# Fitting a nanobody to a bacterial monooxygenase

How does a binder cover oily side chains without stranding the charges beside them? That is the problem posed by this site on the antibiotic biosynthesis monooxygenase from Enterobacterales, where helices and strands present a mixture of hydrophobic, polar and charged groups. Covering any of them displaces water, and the binder must offer something suitable in exchange.

Target sequence (possibly one domain of the protein): MSVYIIASLTADPKAIKSIEPVLKELINKSRLENGCVRYDAFLGEKSVTFVEEWTSVDALNQHEKTIHFQALVLEIEKNNMGIEVNFVQSLM

Starting nanobody: QVQLQESGGGLVQPGGSLRLSCAASGDVSSIERLGWYRQSPGKQRELVATIFSDGDTYHVYSVKGRFTISRENAKNAWYLQMNSLKPEDTGVYYCHALDDDARQSWGQGTQVTVSS

Here is the predicted structure of the unmutated complex.
């Protein structure tokens, strides 16, 4: 069963800019993972919004253990960023 | 389908400890991950800790070293041990399960209040 996620980071624009290389690597490597159907990120003034789809919960669990995911986790903690993760359903 | 029930919340002084429990019933073997979330006054619900079906855990930085998520398979129960509690830990704590079909289950929540 597909897993759909909308997640948001919130922080100062300077903090978001400082982690752009980590964000870009996260996106590129996540798209290559087994079970990743969609991994997109959208930049707002004080936010980054992720739209994700995974083929299974196990695929998502493995994603959350990757070096590229853990690199983001460290930056969120270092920069004291806000994070919201929502498991959602497809309308169609 | 899985039903979840939290317990163990209460009023505690700063520096104190509480142990939250999440009892699961229904198709418990289908649970692929379980998390504890909290909602502080005036804030959105936020993740606190996760335990995956393979036993690996994750704790957010603000609780790392103070809170420990754990699982007791024999009782279909999960726990959040909360030590060195601070006033900012005050909120309603929810357990949340995601099963192998990506269905979500939420408990009703248990209130934790840390105040002198």
């Amino acid at each position: 069963m597909s897993v759909y996620i909308i997640a948001s980071l919130t922080a100062d624009p300077k903090a978001i800019k400082s982690i752009e290389p980590v964000l870009k690597e996260l996106i590129n490597k996540s798209r290559l993972e087994n079970g990743c159907v969609r991994y997109d990120a959208f930049l707002g003034e004080k936010s980054v919004t992720f739209v994700e789809e995974w083929t299974s919960v196990d695929a998502l669990n493995q994603h959350e253990k990757t070096i590229h995911f853990q690199a983001l986790v460290l930056e969120i903690e270092k920069n004291n960023m806000g994070i919201e993760v929502n498991f959602v359903q497809s309308l169609m | 389908q899985v039903q979840l029930q939290e317990s163990g919340g209460g009023l505690v002084q700063p520096g104190g400890s509480l142990r939250l429990s999440c009892a699961a019933s229904g198709d418990v073997s289908s649970i692929e991950r379980l998390g504890w979330y909290r909602q502080s006054p005036g804030k959105q619900r936020e993740l606190v800790a996760t335990i995956f079906s393979d036993g690996d855990t994750y704790h957010v930085y603000s609780v790392k070293g103070r809170f420990t998520i754990s699982r007791e398979n024999a009782k279909n129960a999960w726990y959040l041990q909360m030590n060195s509690l601070k006033p900012e830990d005050t909120g309603v704590y929810y357990c949340h399960a995601l099963d192998d079909d990506a269905r979500q289950s939420w408990g009703q929540g248990t209130q934790v209040t840390v105040s002198s």

All structures and binding effects here come from computation, and none has been measured. Residues are numbered sequentially along each chain, without an antibody numbering scheme. Every replacement is in the binder, and each mutant is built from and compared with the current lead, the best design so far.

## Mutant 1

What happens with R33N + Y58R, in CDR1 and CDR2?

Result: The pair ranks lower than the starting design, which remains the lead. Binder R33 originally hydrogen-bonds to target N61 and forms a salt bridge with target E64, while binder Y58 rests on target V73. The mutant has no reliable docking position. Asparagine gives up reach and charge, and arginine puts a charge where a ring meets valine, so either could be responsible.

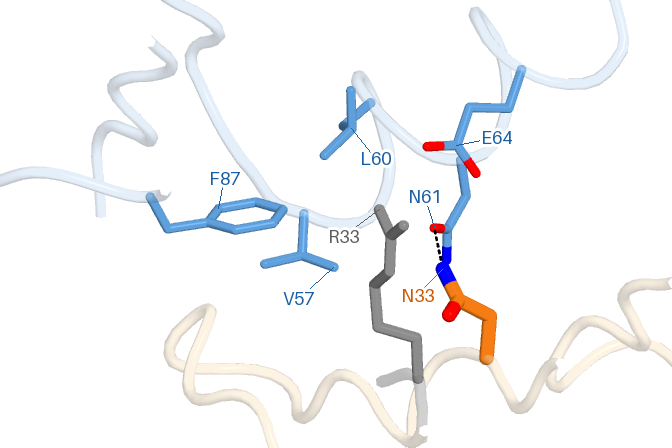
R33N near target N61 and E64, with the old side chain gray, the new one orange and target residues blue, as in the other close-ups. Here and below, any dashes link polar atoms that lie close in one sampled model; the text goes by what most predictions agree on, which may be fewer bonds.

## Mutant 2

What does V28I do in CDR1?

Result: The ranking is about the same, and the lead stays. Neither valine nor isoleucine makes a lasting contact with the target, so the extra carbon probably has nothing to act on.

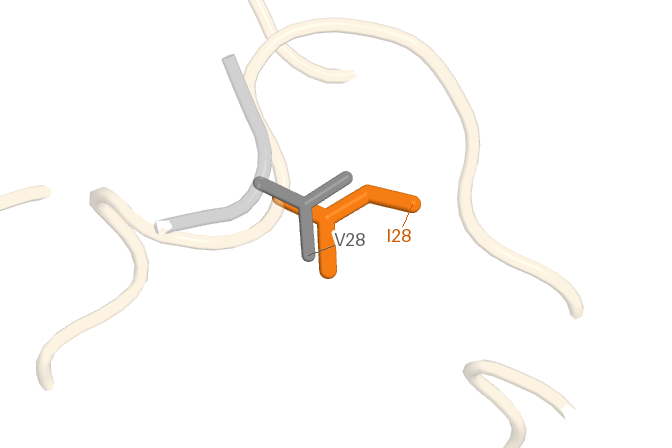
V28I, with no target residue close enough to be drawn.

## Mutant 3

How does R33W fare?

Result: It is predicted to weaken binding and is set aside. Tryptophan cannot reproduce arginine's salt bridge with target E64, and the complex can no longer be modelled with confidence. This single replacement suggests that a large, rigid ring is a poor substitute for a flexible, positive side chain here.

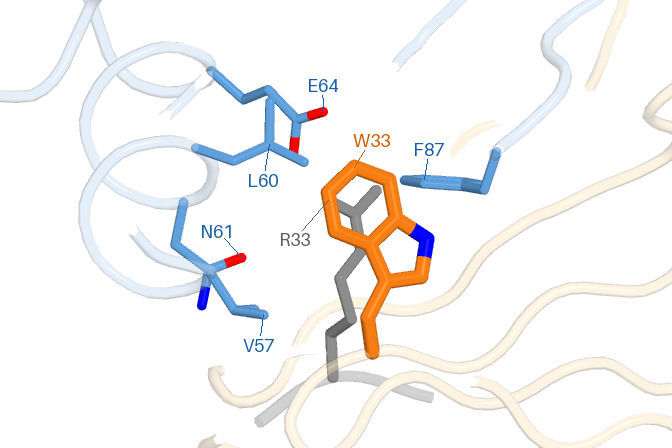
R33W beside target V57, L60, N61, E64 and F87.

## Mutant 4

What is the effect of L98I in CDR3?

Result: The mutant ranks worse, leaving the lead unchanged. Binder L98 lies against target V57 and F87, linking a helix and a strand, but with isoleucine the binding arrangement is uncertain. Both side chains are hydrophobic and equal in size. Isoleucine branches closer to the backbone, so shape is the likely issue.

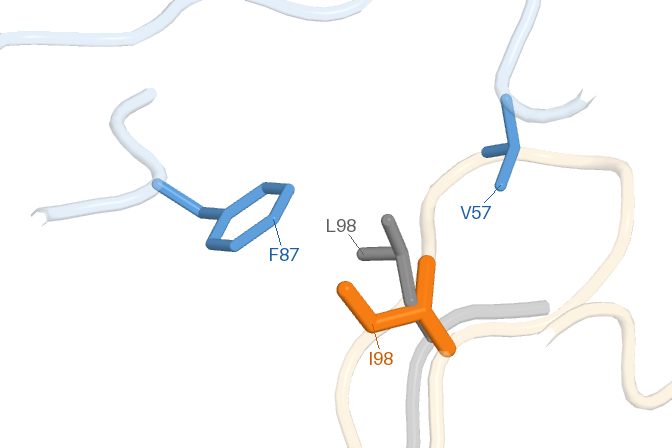
L98I with target V57 and F87.

## Mutant 5

How do D54Q + Y58R, both in CDR2, compare with the lead?

Result: They rank lower and are not kept. Binder D54, like its neighbor D56, forms a salt bridge with target K65. Glutamine removes that negative charge, while arginine replaces the ring on target V73. No dependable complex emerges, and the two effects cannot be separated.

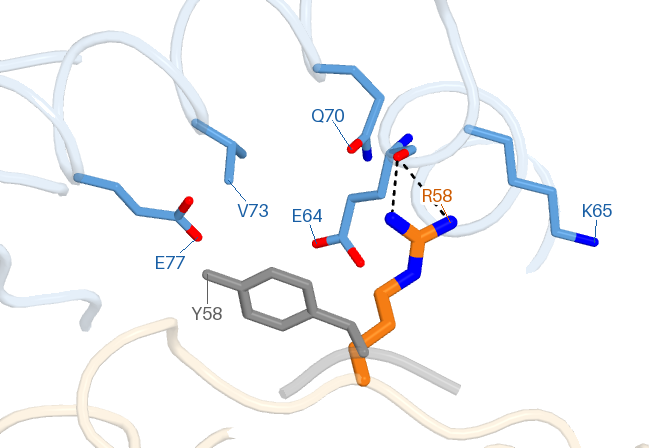
Y58R among target E64, K65, Q70, V73 and E77.

## Mutant 6

What follows from Y58W + A102S, in CDR2 and CDR3?

Result: The pair is predicted to weaken binding, so the lead stands. Binder Y58 contacts target V73, and binder A102 nestles against target M1 and V3. The mutant's placement is unresolved. Tryptophan may be too bulky, or serine's hydroxyl may sit poorly among hydrophobic neighbors.

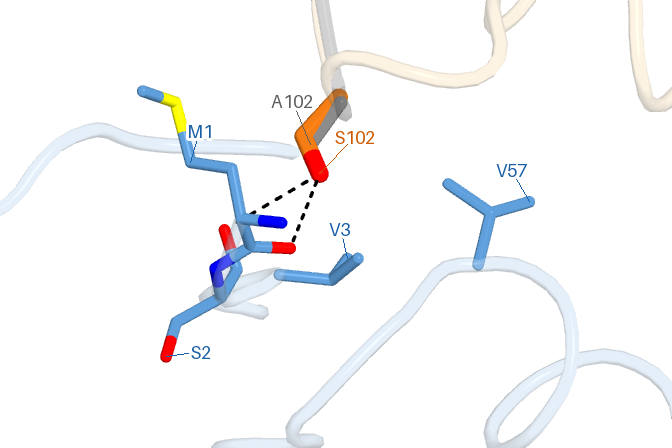
A102S near target M1, S2, V3 and V57.

## Mutant 7

What does R33W + Y58R do?

Result: This combination ranks worse and is dropped. It replaces both the arginine that engages target N61 and E64 and the ring on target V73, leaving no convincing bound structure. R33W already ranks lower alone, so we learn only that Y58R does not rescue it.

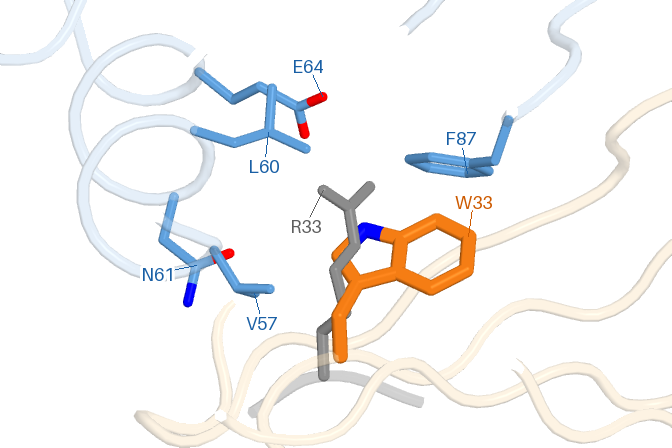
R33W with target N61, E64 and their neighbors V57, L60 and F87.

## Mutant 8

How does CDR3 respond to D100S + Q104I?

Result: The mutant ranks higher and becomes the current lead. Binder D100 only grazes target M1, and S100 just brushes target V57. Binder Q104 lies against target F87 and hydrogen-bonds to its backbone; isoleucine keeps the packing without that bond. In the framework, binder Y61 gains contact with target L74, and binder S62 gains backbone and side-chain hydrogen bonding with target E77.

Removing a charge or adding hydrophobic surface may help the nanobody settle, but neither replacement can be credited individually.

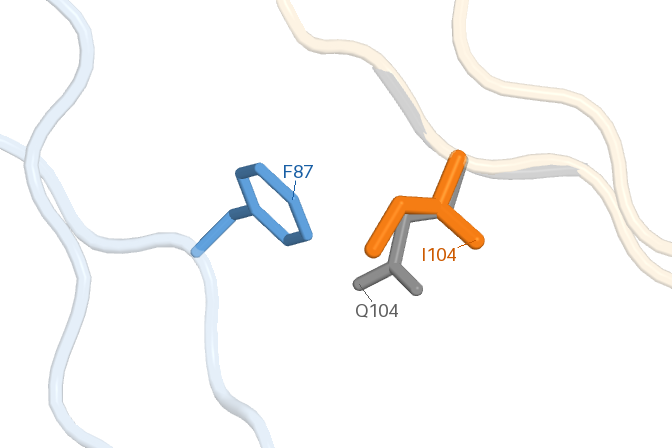
Q104I beside target F87, with the old binder laid onto the new pose.

## Mutant 9

What happens with Y58F + A102G?

Result: The pair ranks far lower, and mutant 8 remains the lead. There, binder Y58 covers target Q70 and V73, and binder A102 touches target V3. The replacements remove a hydroxyl and a methyl group, respectively, and the docking becomes uncertain. Glycine can also loosen a loop, but this pair alone cannot show which change matters.

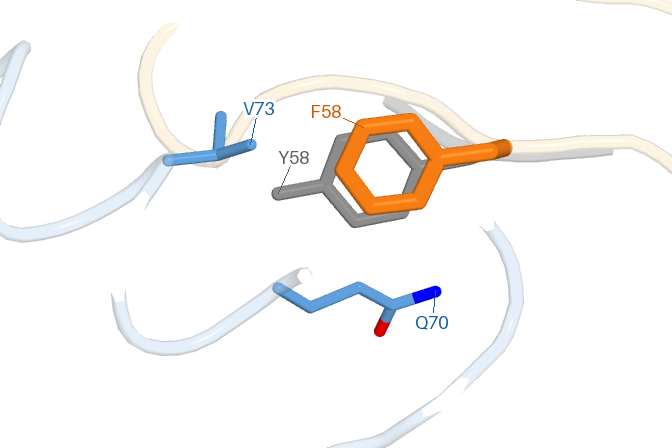
Y58F with target Q70 and V73.

## Mutant 10

How does R33N + A102V fare?

Result: It is predicted to weaken binding greatly and is not carried forward. Asparagine cannot supply binder R33's salt bridge to target E64, and valine may crowd the place where binder A102 meets target V3. With no trustworthy structure for the mutant, both explanations remain open.

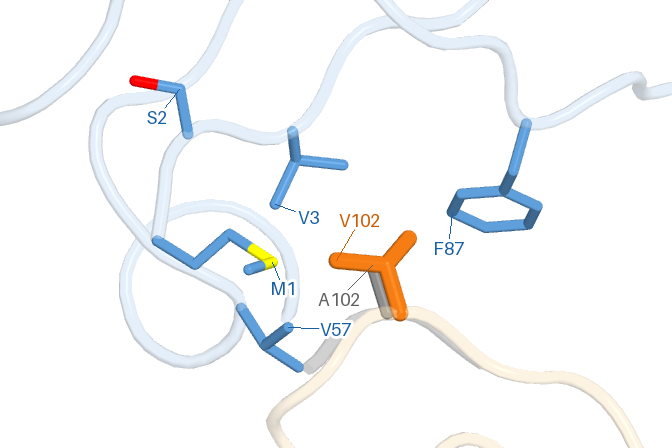
A102V among target M1, S2, V3, V57 and F87.

## Mutant 11

What is the effect of Y58D + D99Y, in CDR2 and CDR3?

Result: The mutant ranks worse, so the lead is unchanged. Aspartate at binder position 58 loses the ring's contacts with target Q70 and V73. Position 99 only skims target V57, as either aspartate or tyrosine.

The nanobody also shifts. Binder E32 and F52 lose their contacts with target N61, and binder Q44 loses its hydrogen bond to the backbone of target I83. In exchange, binder Y37 hydrogen-bonds to the backbone of target V85, binder K64 pairs with target E77, and binder H96 meets target F87. These gains apparently fail to cover the losses.

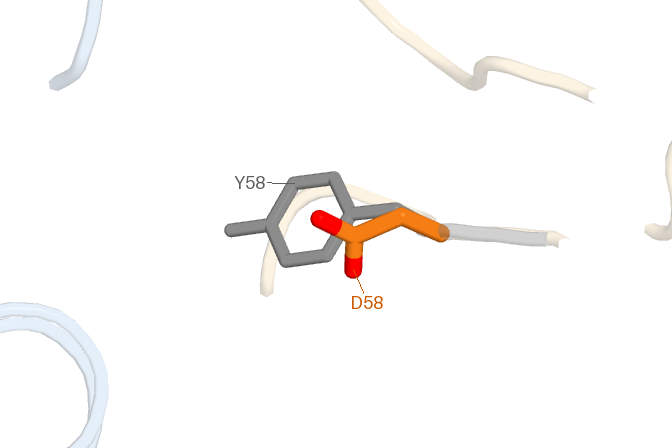
Y58D, with the old binder laid onto the new pose and no target residue close enough to be drawn.

## Mutant 12

What does Y58F do on its own?

Result: It ranks far higher and becomes the current lead. Phenylalanine covers target Q70 and V73 just as tyrosine does, so the contacts do not explain the size of the gain. Possibly the hydroxyl is costly to remove from water. Since mutant 9 differs from this one only by A102G, its poor ranking can now be traced to the glycine.

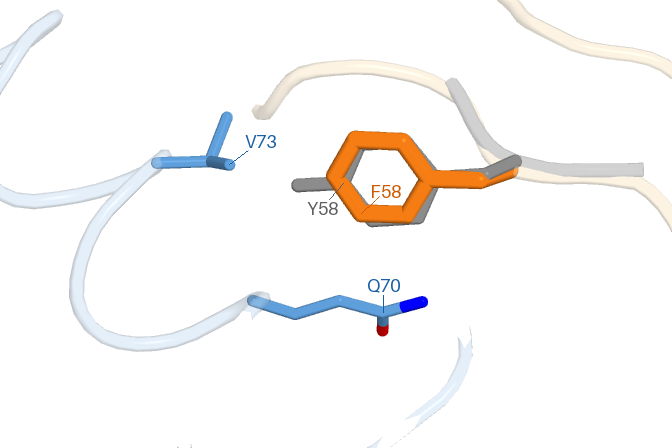
Y58F beside target Q70 and V73.

## Mutant 13

How does F58M + A102G compare?

Result: It ranks far worse and is set aside. Methionine replaces the flat ring on target Q70 and V73 with a flexible chain, while glycine removes the methyl against target V3. The predicted complex is unreliable. A102G could account for this by itself, so methionine's effect remains unknown.

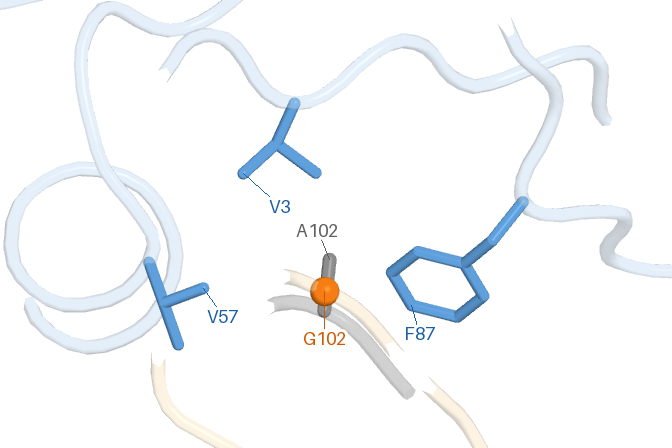
A102G near target V3, V57 and F87.

## Mutant 14

What follows from I104N in CDR3?

Result: The ranking is essentially unchanged, and mutant 12 stays the lead. Asparagine lies against target F87 as isoleucine does. Binder H96 gains contact with that ring, while binder D101 loses contact with target M1. Position 104 apparently does not need a hydrophobic side chain.

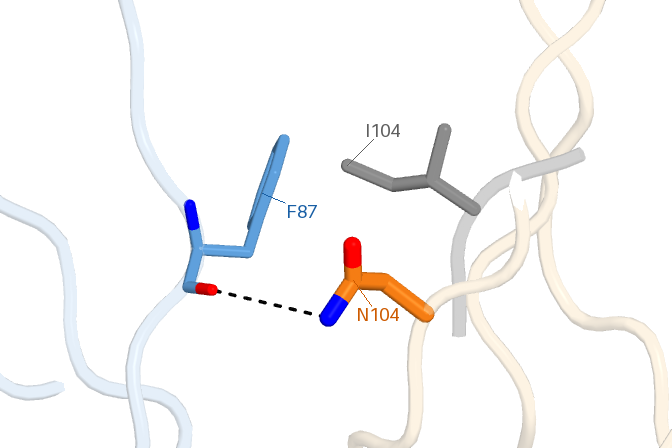
I104N next to target F87.

## Mutant 15

What happens with R33K + I104E?

Result: The pair is predicted to strengthen binding and becomes the current lead. Binder K33 keeps arginine's packing on target N61 and salt bridge with target E64, though not its hydrogen bond to N61. Binder E104 still lies against target F87, plausibly through the carbon part of its side chain.

No new contact explains the gain, and neither replacement is isolated. The outcome does suggest that positive charge at position 33 matters more than the lost hydrogen bond.

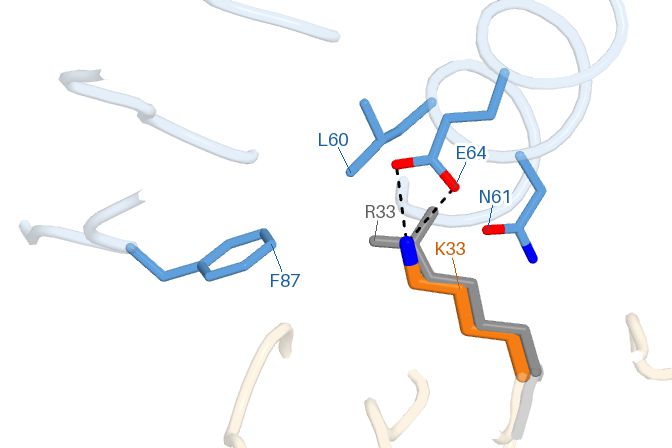
R33K with target L60, N61, E64 and F87.

## Mutant 16

How does CDR3 respond to L98Y + S100M?

Result: The mutant ranks far lower, and the lead stands. Binder Y98 keeps leucine's contacts with target V57 and F87, reaches target L60, and hydrogen-bonds to target N61 and E64. Binder M100, like serine, has only a glancing contact with target V57. Binder E32 also gains a hydrogen bond to target N61, and binder F58 reaches target L74.

These added contacts do not explain the decline. Tyrosine may crowd the site or bury polar groups at a cost, though methionine's part cannot be excluded.

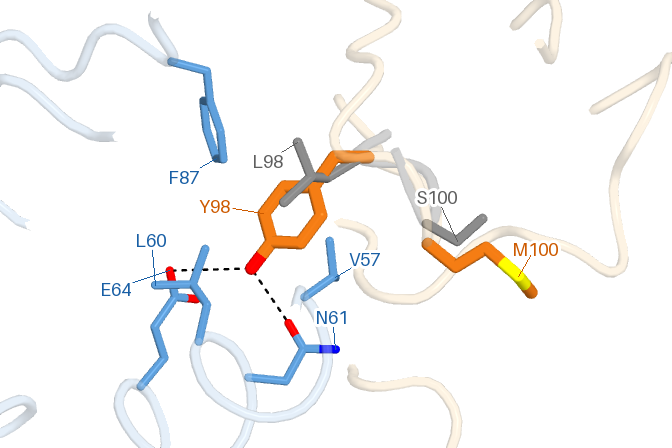
L98Y + S100M near target V57, L60, N61, E64 and F87.

## Mutant 17

What is the effect of K33L?

Result: It is predicted to weaken binding sharply and is not kept. Binder K33 lies along target N61 and pairs with target E64. Leucine offers hydrophobic surface without the charge, and the nanobody can no longer be placed with confidence. As with R33W, losing the salt bridge is the likely cause.

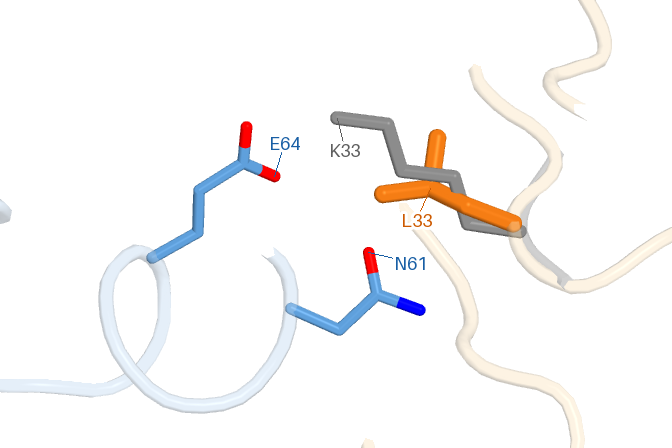
K33L near target N61 and E64, with the variant laid onto the earlier design's pose.

## The final design

Mutant 15 is the best overall. It carries R33K + Y58F + D100S + Q104E relative to the start, ranks far higher, and has a confidently predicted interface.

Final sequence: QVQLQESGGGLVQPGGSLRLSCAASGDVSSIEKLGWYRQSPGKQRELVATIFSDGDTFHVYSVKGRFTISRENAKNAWYLQMNSLKPEDTGVYYCHALDSDARESWGQGTQVTVSS

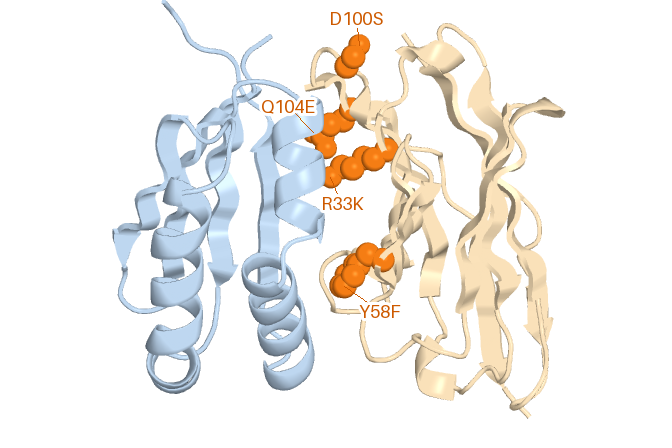
The final complex, with the target pale blue, the binder pale orange and side chains that differ from the start as orange spheres.

## What this target wants from a binder

The predictions favor complementary charges along the target helix bearing E64 and K65. Binder position 33 suits lysine or arginine, which pairs with E64; tryptophan and leucine each rank lower there. Binder D54 and D56 pair with K65, although neither is tested alone.

On the hydrophobic surfaces, the predictions favor particular shapes. Phenylalanine at binder position 58 covers target Q70 and V73 and ranks far above tyrosine. Leucine at 98 spans target V57 and F87, where even isoleucine ranks worse. Alanine at 102 suits target V3, and glycine is best avoided. Other residues tried at these positions appear only in lower-ranking pairs, so the evidence against them is weaker.

Binder position 104 is more permissive, with polar, charged and hydrophobic side chains all resting on target F87. Untested supporting contacts come from binder E32 and F52 around target N61, framework Q44 at target I83, and framework V60, Y61 and S62 around target L74 and E77. Overall, the predictions favor preserving the charge pairs and refining the hydrophobic fit, and they caution against adding bulk simply to make more contacts.